A tryptophan set in a loop between serines is the most distinctive residue at this site on flavodoxin from Desulfurivibrio. Around it lie aromatic rings, aliphatic side chains and several arginines. The binder is a helical miniprotein of 63 residues. All structures and effects on binding here come from a model's predictions, and none is measured.

Target sequence: MPSAPVRVLVLFYSYSGQSSVLIRRLVAGLSDEGVEVCQERLQPRQLLRFPLGSVVKTIWLMIITFFRTRFAIQPLAVSDDDPFDLVVLAGPTWSWSPSGPVLTLLDQHPGLFRQRPVLAVISCRGYWRAHWRYLRKRLTGLGADPFGPLVFSHPQREPWRTIGVFLKVAGMAPERSSSLFSRLYPRFGHTRQQCDEAYALGRQLATRLKSGVGAEKVRDFKCLP

Starting binder: QSFFEFLKSEPPIESGVIVEAYVLYEANGGKDTDKIIEFMAKYKDLDDEEIEFLKKLFEFFKQ

Structure prediction before any mutation:
Amino acid sequence: MPSAPVRVLVLFYSYSGQSSVLIRRLVAGLSDEGVEVCQERLQPRQLLRFPLGSVVKTIWLMIITFFRTRFAIQPLAVSDDDPFDLVVLAGPTWSWSPSGPVLTLLDQHPGLFRQRPVLAVISCRGYWRAHWRYLRKRLTGLGADPFGPLVFSHPQREPWRTIGVFLKVAGMAPERSSSLFSRLYPRFGHTRQQCDEAYALGRQLATRLKSGVGAEKVRDFKCLP
Amino acid sequence: QSFFEFLKSEPPIESGVIVEAYVLYEANGGKDTDKIIEFMAKYKDLDDEEIEFLKKLFEFFKQ
């Protein structure tokens, strides 16, 4: 008799759509190896689009994000009682920390993580360690077994992106900076290589889970920068 | 050394972090940067490398 399939819960938030692409590839890798994947996209009640289109709104968002302000999310379809062999928690770094929707998830749904291995997936541009330290503490405090993280950095166009963001925040010629920034910024999401990597990691993760070794072998699975 | 050269010589830098630091720097009139860094480091539990990056960044803002 074939054993029951391995079941993975994927909880993710994607503000700009970039993490959503990587998550779809990770899930495809898991599914192609026969893992049953339940996906739950965190949907804030208040829509947040990047770029925000307002300097004042952008400054305000940065300030409240620094203080780890919670963002209300829509109800989830999953229950704490649903059986999962692994939980994957994915989202971007906001101001050295997990994103607001992820923080709300941790507050409102602690039972999803209790006594479960939790793989963190972090989408960032460099400084992910403070985010991971905070997330690991929060998950450990919930009774979870956090591990990883898998870190996916955005492709580097930092001098041009930094200039555009500075001009936009300073209020200097938003029309000039927003035009150039929009053309450059939207064209540079995650690379094909990163997407192929996410798929391969999904397959590797599935293979380790199916080996019947449980979370311990999965925990040796680390994404290096 | 120009800001562009600084950015190229450092590890990959998250634009949001740079902008956040700049907003805090300007909001405080470019003063008391040591206190701003201390507050950020304590509130976010930053390590020594992250603190050193903020120090270097604020030094560029002063130029």

In each trial, a script changes the template, meaning the best design so far, and the variant is compared with it. Every residue mentioned with a number of 59 or above belongs to the target, and the rest to the binder.

Q: What happens with leucine in place of both Glu20 and Lys44? Glu20, in helix 2, touches the target's Phe66 and hydrogen-bonds to Ser95. Lys44, in helix 3, lies against Phe66 and Trp96, near the like-charged Arg68, and hydrogen-bonds to Ser97 and the backbone of Phe66 and Ser95.

A: The pair is predicted to be very harmful, so the template stays. The model cannot place the variant with confidence. Leucine's side chain makes no hydrogen bonds, which may matter, but neither change can be blamed individually.

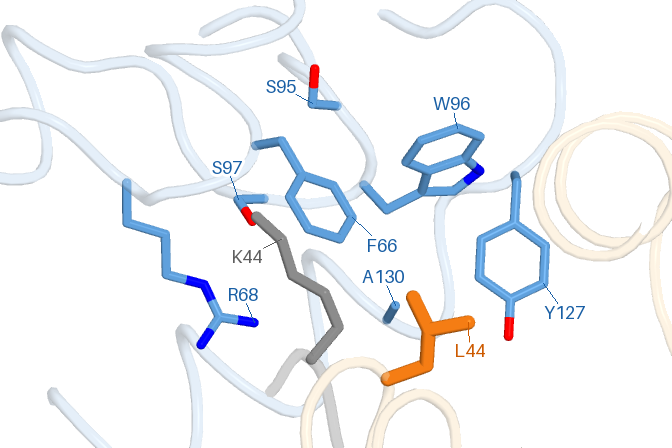
Leucine in place of Lys44 near Phe66, Ser95 and Ser97, with the old side chain gray, the new one orange and target residues blue. Here and below, any dashes link polar atoms that lie close in one sampled model; the discussion ignores those that don't recur across predictions.

Q: What about valine in place of Glu50? This helix 4 glutamate rests against the target's Trp96, hydrogen-bonds to the backbone of Ala130 and forms a salt bridge with Arg133.

A: The variant is far less likely to bind, by the model, and is dropped. No reliable pose emerges. Short, uncharged valine presumably cannot stand in for a carboxylate beside arginine.

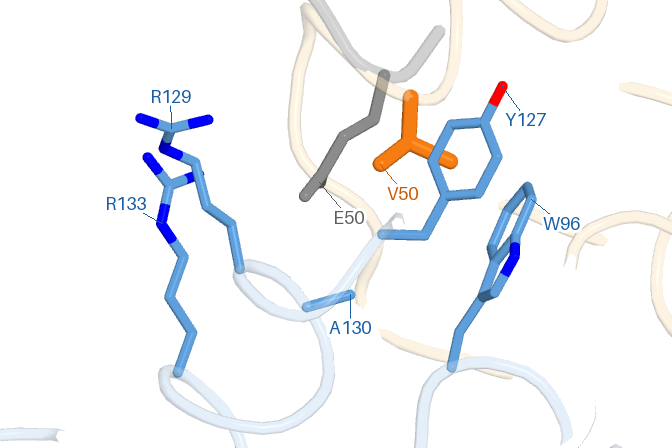
Valine in place of Glu50, with Trp96, Ala130 and Arg133.

Q: How does the binder take threonine in place of Ile13 and tyrosine in place of Lys44? Ile13, in a loop, only grazes the target's Arg125 and Tyr127, while Lys44 bonds to Phe66, Ser95 and Ser97.

A: Together they are predicted to be very harmful and are discarded. The docking becomes uncertain. Lys44 has more contacts to lose, making it the likelier cause, though this trial cannot show that.

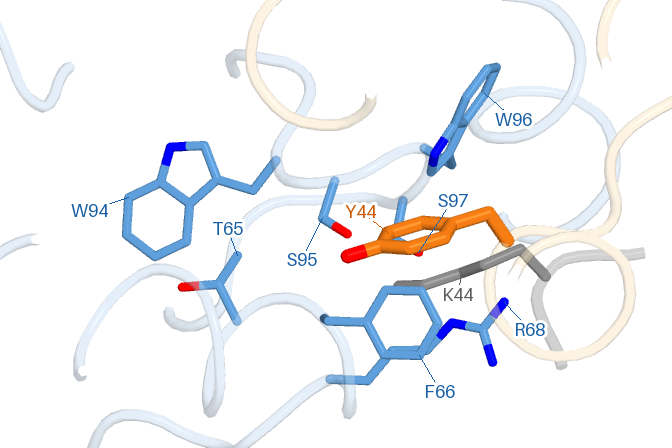
Tyrosine in place of Lys44, with Phe66, Ser95 and Trp96.

Q: What follows from methionine in place of Ile18 and leucine in place of Asp47? Ile18, in helix 2, brushes the target's Thr162. Asp47, in a loop, forms salt bridges with Arg129 and Arg133.

A: By the model, binding is much less likely, and the template stands. There is no dependable pose to inspect. Removing an acid from beside the arginines is a plausible cause, although methionine may contribute.

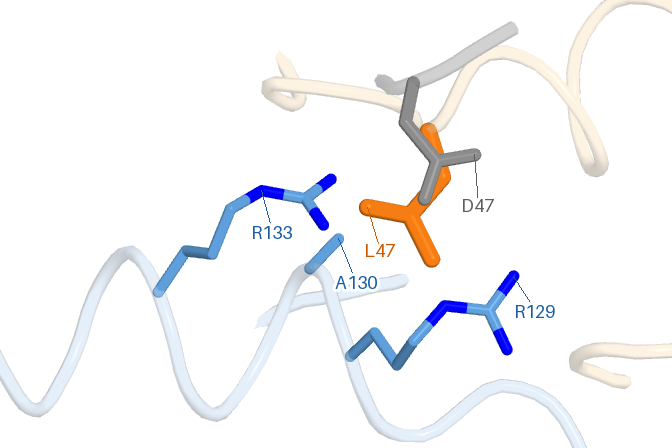
Leucine in place of Asp47, with Arg129 and Arg133.

Q: And aspartate in place of Leu46, a loop residue that leans on the target's Trp96?

A: This change is predicted to be very harmful and is not kept. The binder has no clear placement. A charged carboxylate is probably a poor substitute for hydrocarbon against the indole ring, even with arginines nearby.

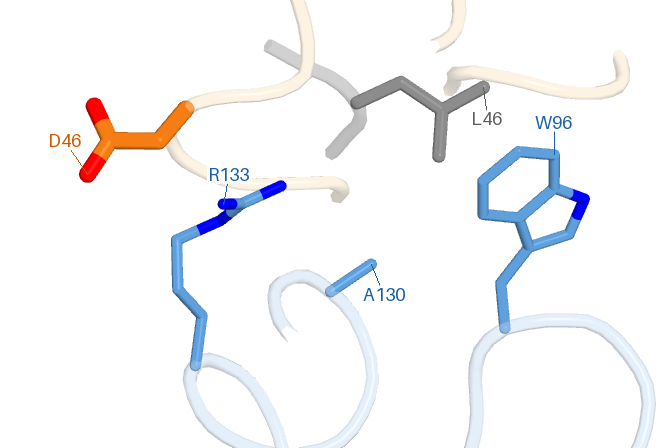
Aspartate in place of Leu46, with Trp96 and Arg133.

Q: What about tyrosine in place of Lys44, now with glutamine in place of Glu49? The lysine holds its hydrogen bonds around the target's Ser95, and Glu49, in helix 4, pairs with Arg129.

A: The model makes this variant far less likely to bind, so it is set aside. Its pose is unresolved. Glutamine cannot form the salt bridge, but the recurring loss of Lys44 is also suspect.

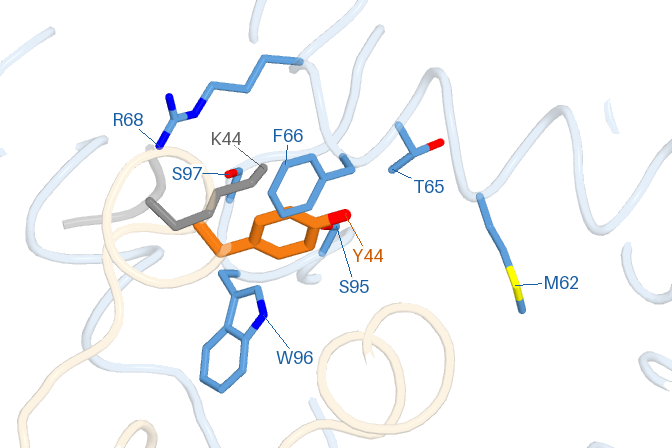
Tyrosine in place of Lys44, with Phe66, Arg68 and Ser97.

Q: How do glutamate in place of Phe39 and leucine in place of Lys44 fare? Phe39, in helix 3, sits against the target's Phe66 and Phe67, and Lys44 bonds to the backbone of Phe66.

A: They are predicted to be very harmful, leaving the template as it is. No trustworthy complex results. Putting charge against aromatic rings and removing a hydrogen-bond donor could each be responsible.

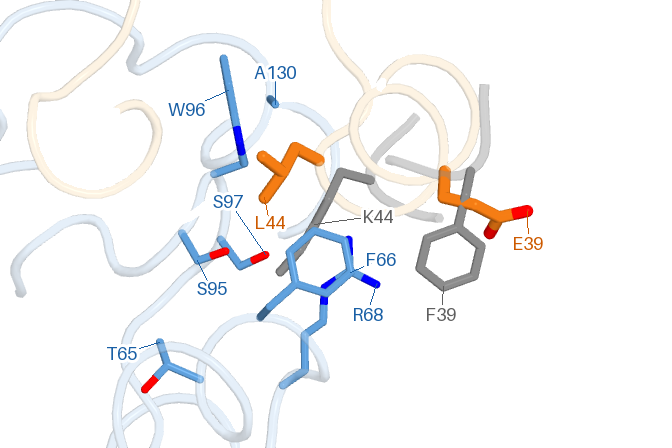
Glutamate in place of Phe39 and leucine in place of Lys44, with Phe66, Arg68 and Ser95.

Q: What comes of lysine in place of Phe3 and isoleucine in place of Phe39? Phe3, in helix 1, contacts the target's Thr162, and Phe39 meets Phe66 and Phe67.

A: Binding is again much less likely, by the model, and neither change is kept. The model settles on no convincing arrangement. Either ring might support the interface or the binder's own fold.

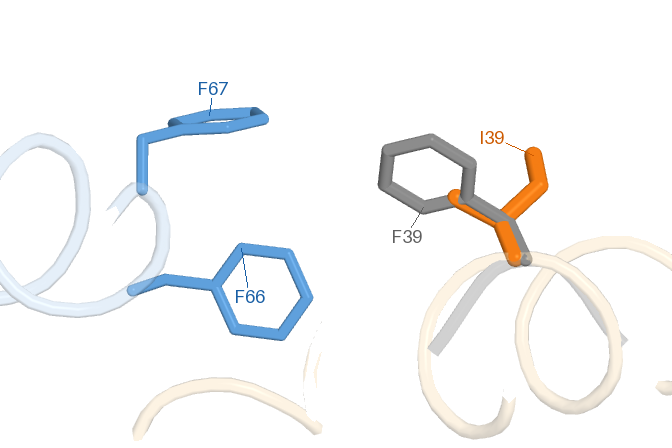
Isoleucine in place of Phe39, with Phe66 and Phe67.

Q: What does valine in place of Glu20 do? The glutamate touches the target's Phe66 and hydrogen-bonds to Ser95.

A: It is predicted to be harmless, but with no clear gain the template stays. Val20 nestles against Ile63 and Phe66, and the binder shifts. Glu14 and Val17 reach Ser95, and Glu50 bonds to Tyr127, while Val23 leaves Ile59 and both Phe39 and Tyr43 leave Phe66. Gains and losses seem to cancel.

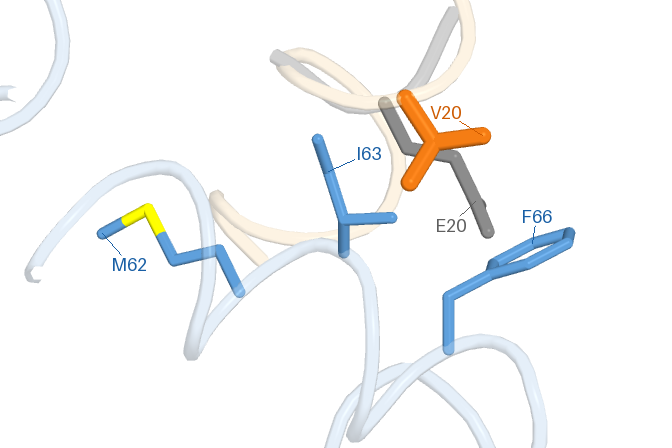
Valine in place of Glu20, with Met62, Ile63 and Phe66.

Q: What if lysine in place of Pro12 accompanies valine in place of Glu20? Pro12, in a loop, skims the target's Arg125, Gly126 and Tyr127, while Glu20 meets Phe66 and Ser95.

A: The combination is predicted to be helpful and becomes the template. The pose shifts, with the same losses as before and Val20 again beside Ile63 and Phe66. Lys12 lies against Tyr127, Val17 gains Phe66, and Glu14 touches Trp96 and bonds to Ser95's backbone. Since valine alone is neutral, lysine appears to make the difference, perhaps by laying its long chain along the ring.

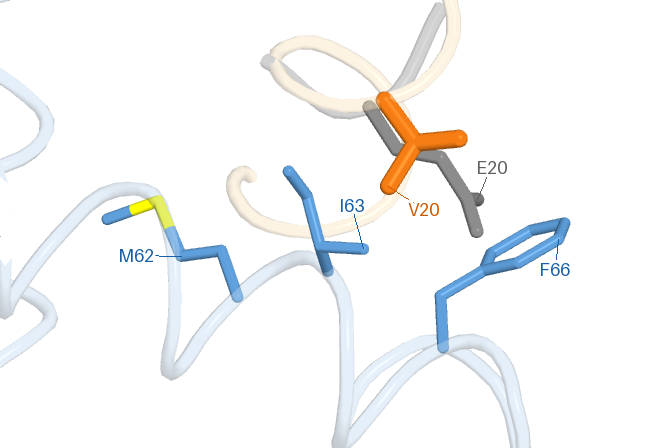
Valine in place of Glu20 in the variant carrying Lys12, with Ile63 and Phe66.

Q: What about proline in place of Ser15, a helix 2 residue with no steady target contact in this template?

A: The variant is more likely to bind, by the model, and is carried forward. Pro15 meets the target's Met62, Val19 gains Ile63, and Lys44's backbone bonds to Arg68. Proline offers a nonpolar ring and often suits the start of a helix, and either property could explain the gain.

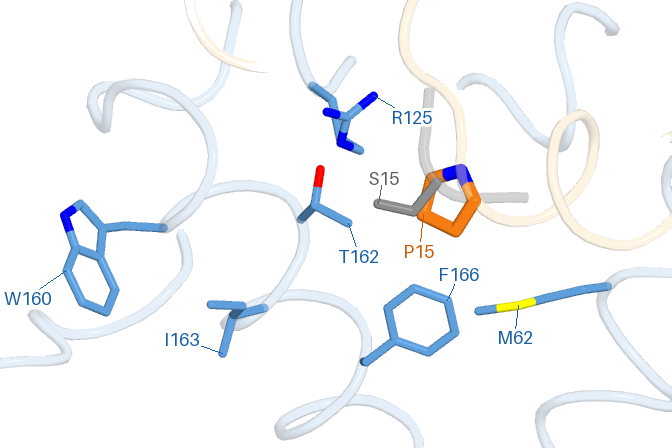
Proline in place of Ser15, with Met62, Ile63 and Phe166.

Q: How do alanine in place of Glu14 and asparagine in place of Asp45 fare? Both sit in loops. Glu14 rests on the target's Trp96, and Asp45 has a salt bridge with Lys137 and a backbone hydrogen bond to Arg133.

A: The pair is predicted to be very harmful and is dropped. Ala14 still touches Trp96, Asn45 keeps the backbone bond, and Leu7 gains Pro159, but the salt bridge is gone. Lost negative charge may be the cause, though the two changes cannot be separated.

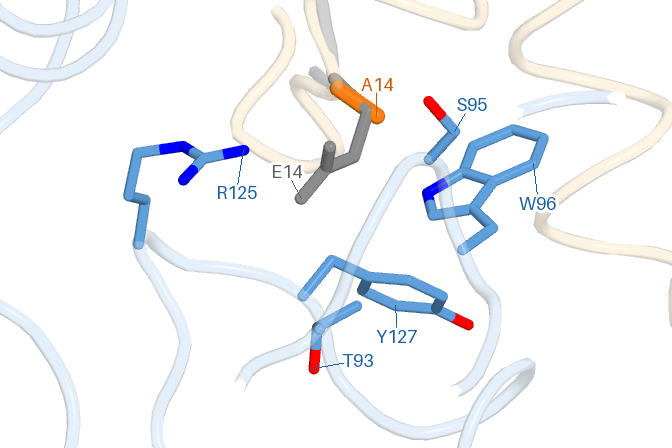
Alanine in place of Glu14, with Ser95, Trp96 and Arg125.

Q: What happens with valine in place of Pro15 and glutamate in place of Lys44? Pro15 touches the target's Met62, and Lys44 bonds to Phe66, Ser95 and Ser97 beside Arg68.

A: By the model, this variant is far less likely to bind, and the template holds. Its position on the target is uncertain. Glutamate might seem suited to Arg68, but it cannot donate hydrogen bonds to backbone carbonyls. Losing the proline may also count.

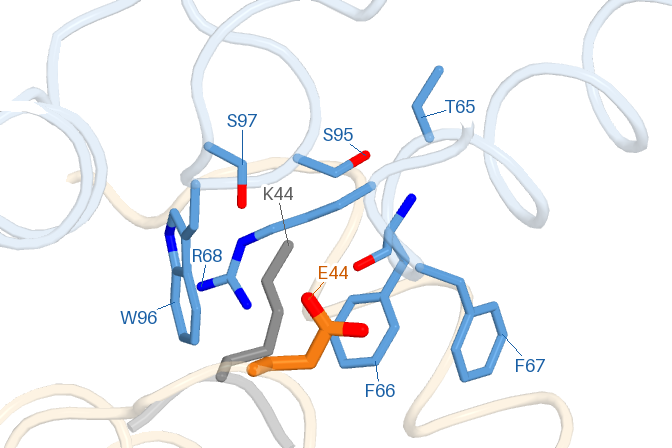
Glutamate in place of Lys44, with Phe66, Arg68 and Ser95.

Q: What about alanine in place of Ile13 and glycine in place of Asp32? Both are loop residues. Ile13 lightly brushes the target's Arg125 and Thr162, and Asp32 has no lasting contact.

A: Together they are predicted to be helpful, giving a new template. Ala13's backbone bonds to Arg125 and Leu54 gains Trp96, while Glu49 loses its salt bridge with Arg129. Gly32 stays off the target. A smaller side chain may let the loop approach more closely, but glycine could also help by easing a turn.

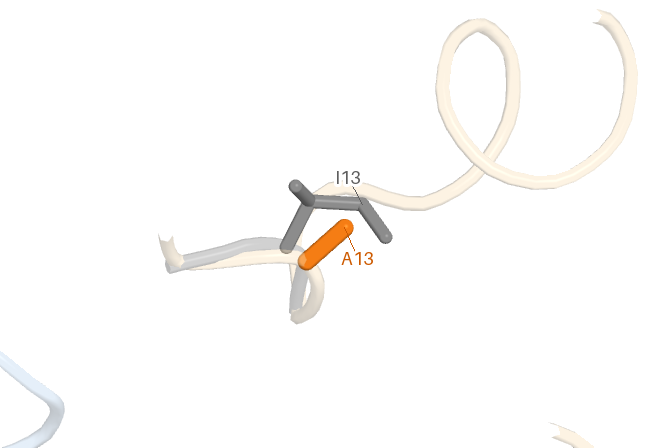
Alanine in place of Ile13, with no target residue near enough to draw.

Q: What follows from leucine in place of Ile18 and tyrosine in place of Lys44? Ile18 now rests against the target's Ile163, and Lys44 still bonds to Phe66, Ser95 and Ser97.

A: The pair is predicted to be harmful and is not kept. Tyr44 preserves those bonds and lies against Arg68 and Trp96, and Phe4 gains Pro159. However, Leu18 loses Ile163, Glu14 loses its bond to Ser95, and Glu50 slips off Trp96. Hydrogen bonding at position 44 is apparently not enough, and either change could be disturbing the fit.

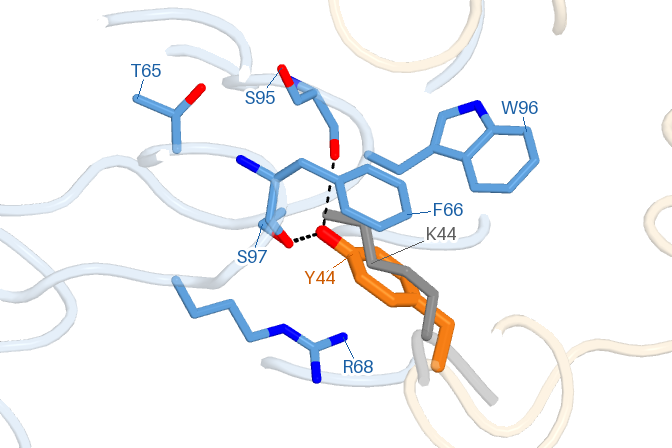
Tyrosine in place of Lys44, with Phe66, Ser95, Trp96 and Ser97.

The best design overall carries Lys12, Ala13, Pro15, Val20 and Gly32. By the model, it is far more likely to bind than the start, and its interface is confidently predicted.

Final binder: QSFFEFLKSEPKAEPGVIVVAYVLYEANGGKGTDKIIEFMAKYKDLDDEEIEFLKKLFEFFKQ

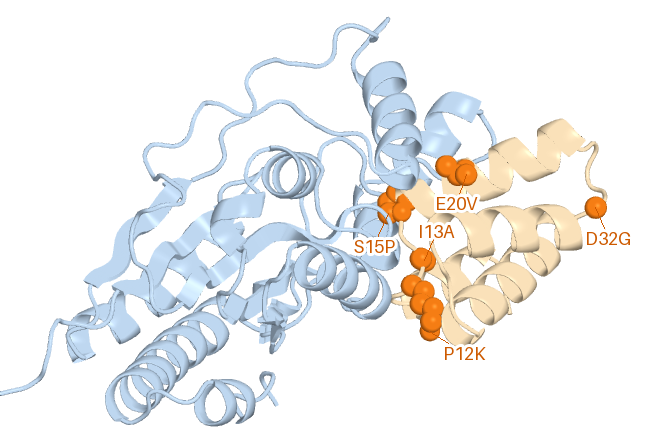
The final complex, with the target pale blue, the binder pale orange and side chains that differ from the start as orange spheres.

So the predictions favor a binder that surrounds the target's Trp96 with nonpolar surface, from Leu46 above all, joined by Val17, Phe53 and Leu54. The patch of Met62, Ile63, Phe66 and Phe67 suits compact nonpolar residues at binder positions 15 and 20, with Phe39 and Tyr43 alongside. Near Arg125 and Tyr127, the favored loop has lysine at 12 and a small residue at 13.

Toward Arg133 and Lys137, the predictions favor acids: Glu50 most clearly, and probably Asp45 and Asp47. They also favor keeping Lys44, since every variant without it fares worse, though always with a second change. The clearest things to avoid are an acid at 46 and a short, nonpolar side chain at 50.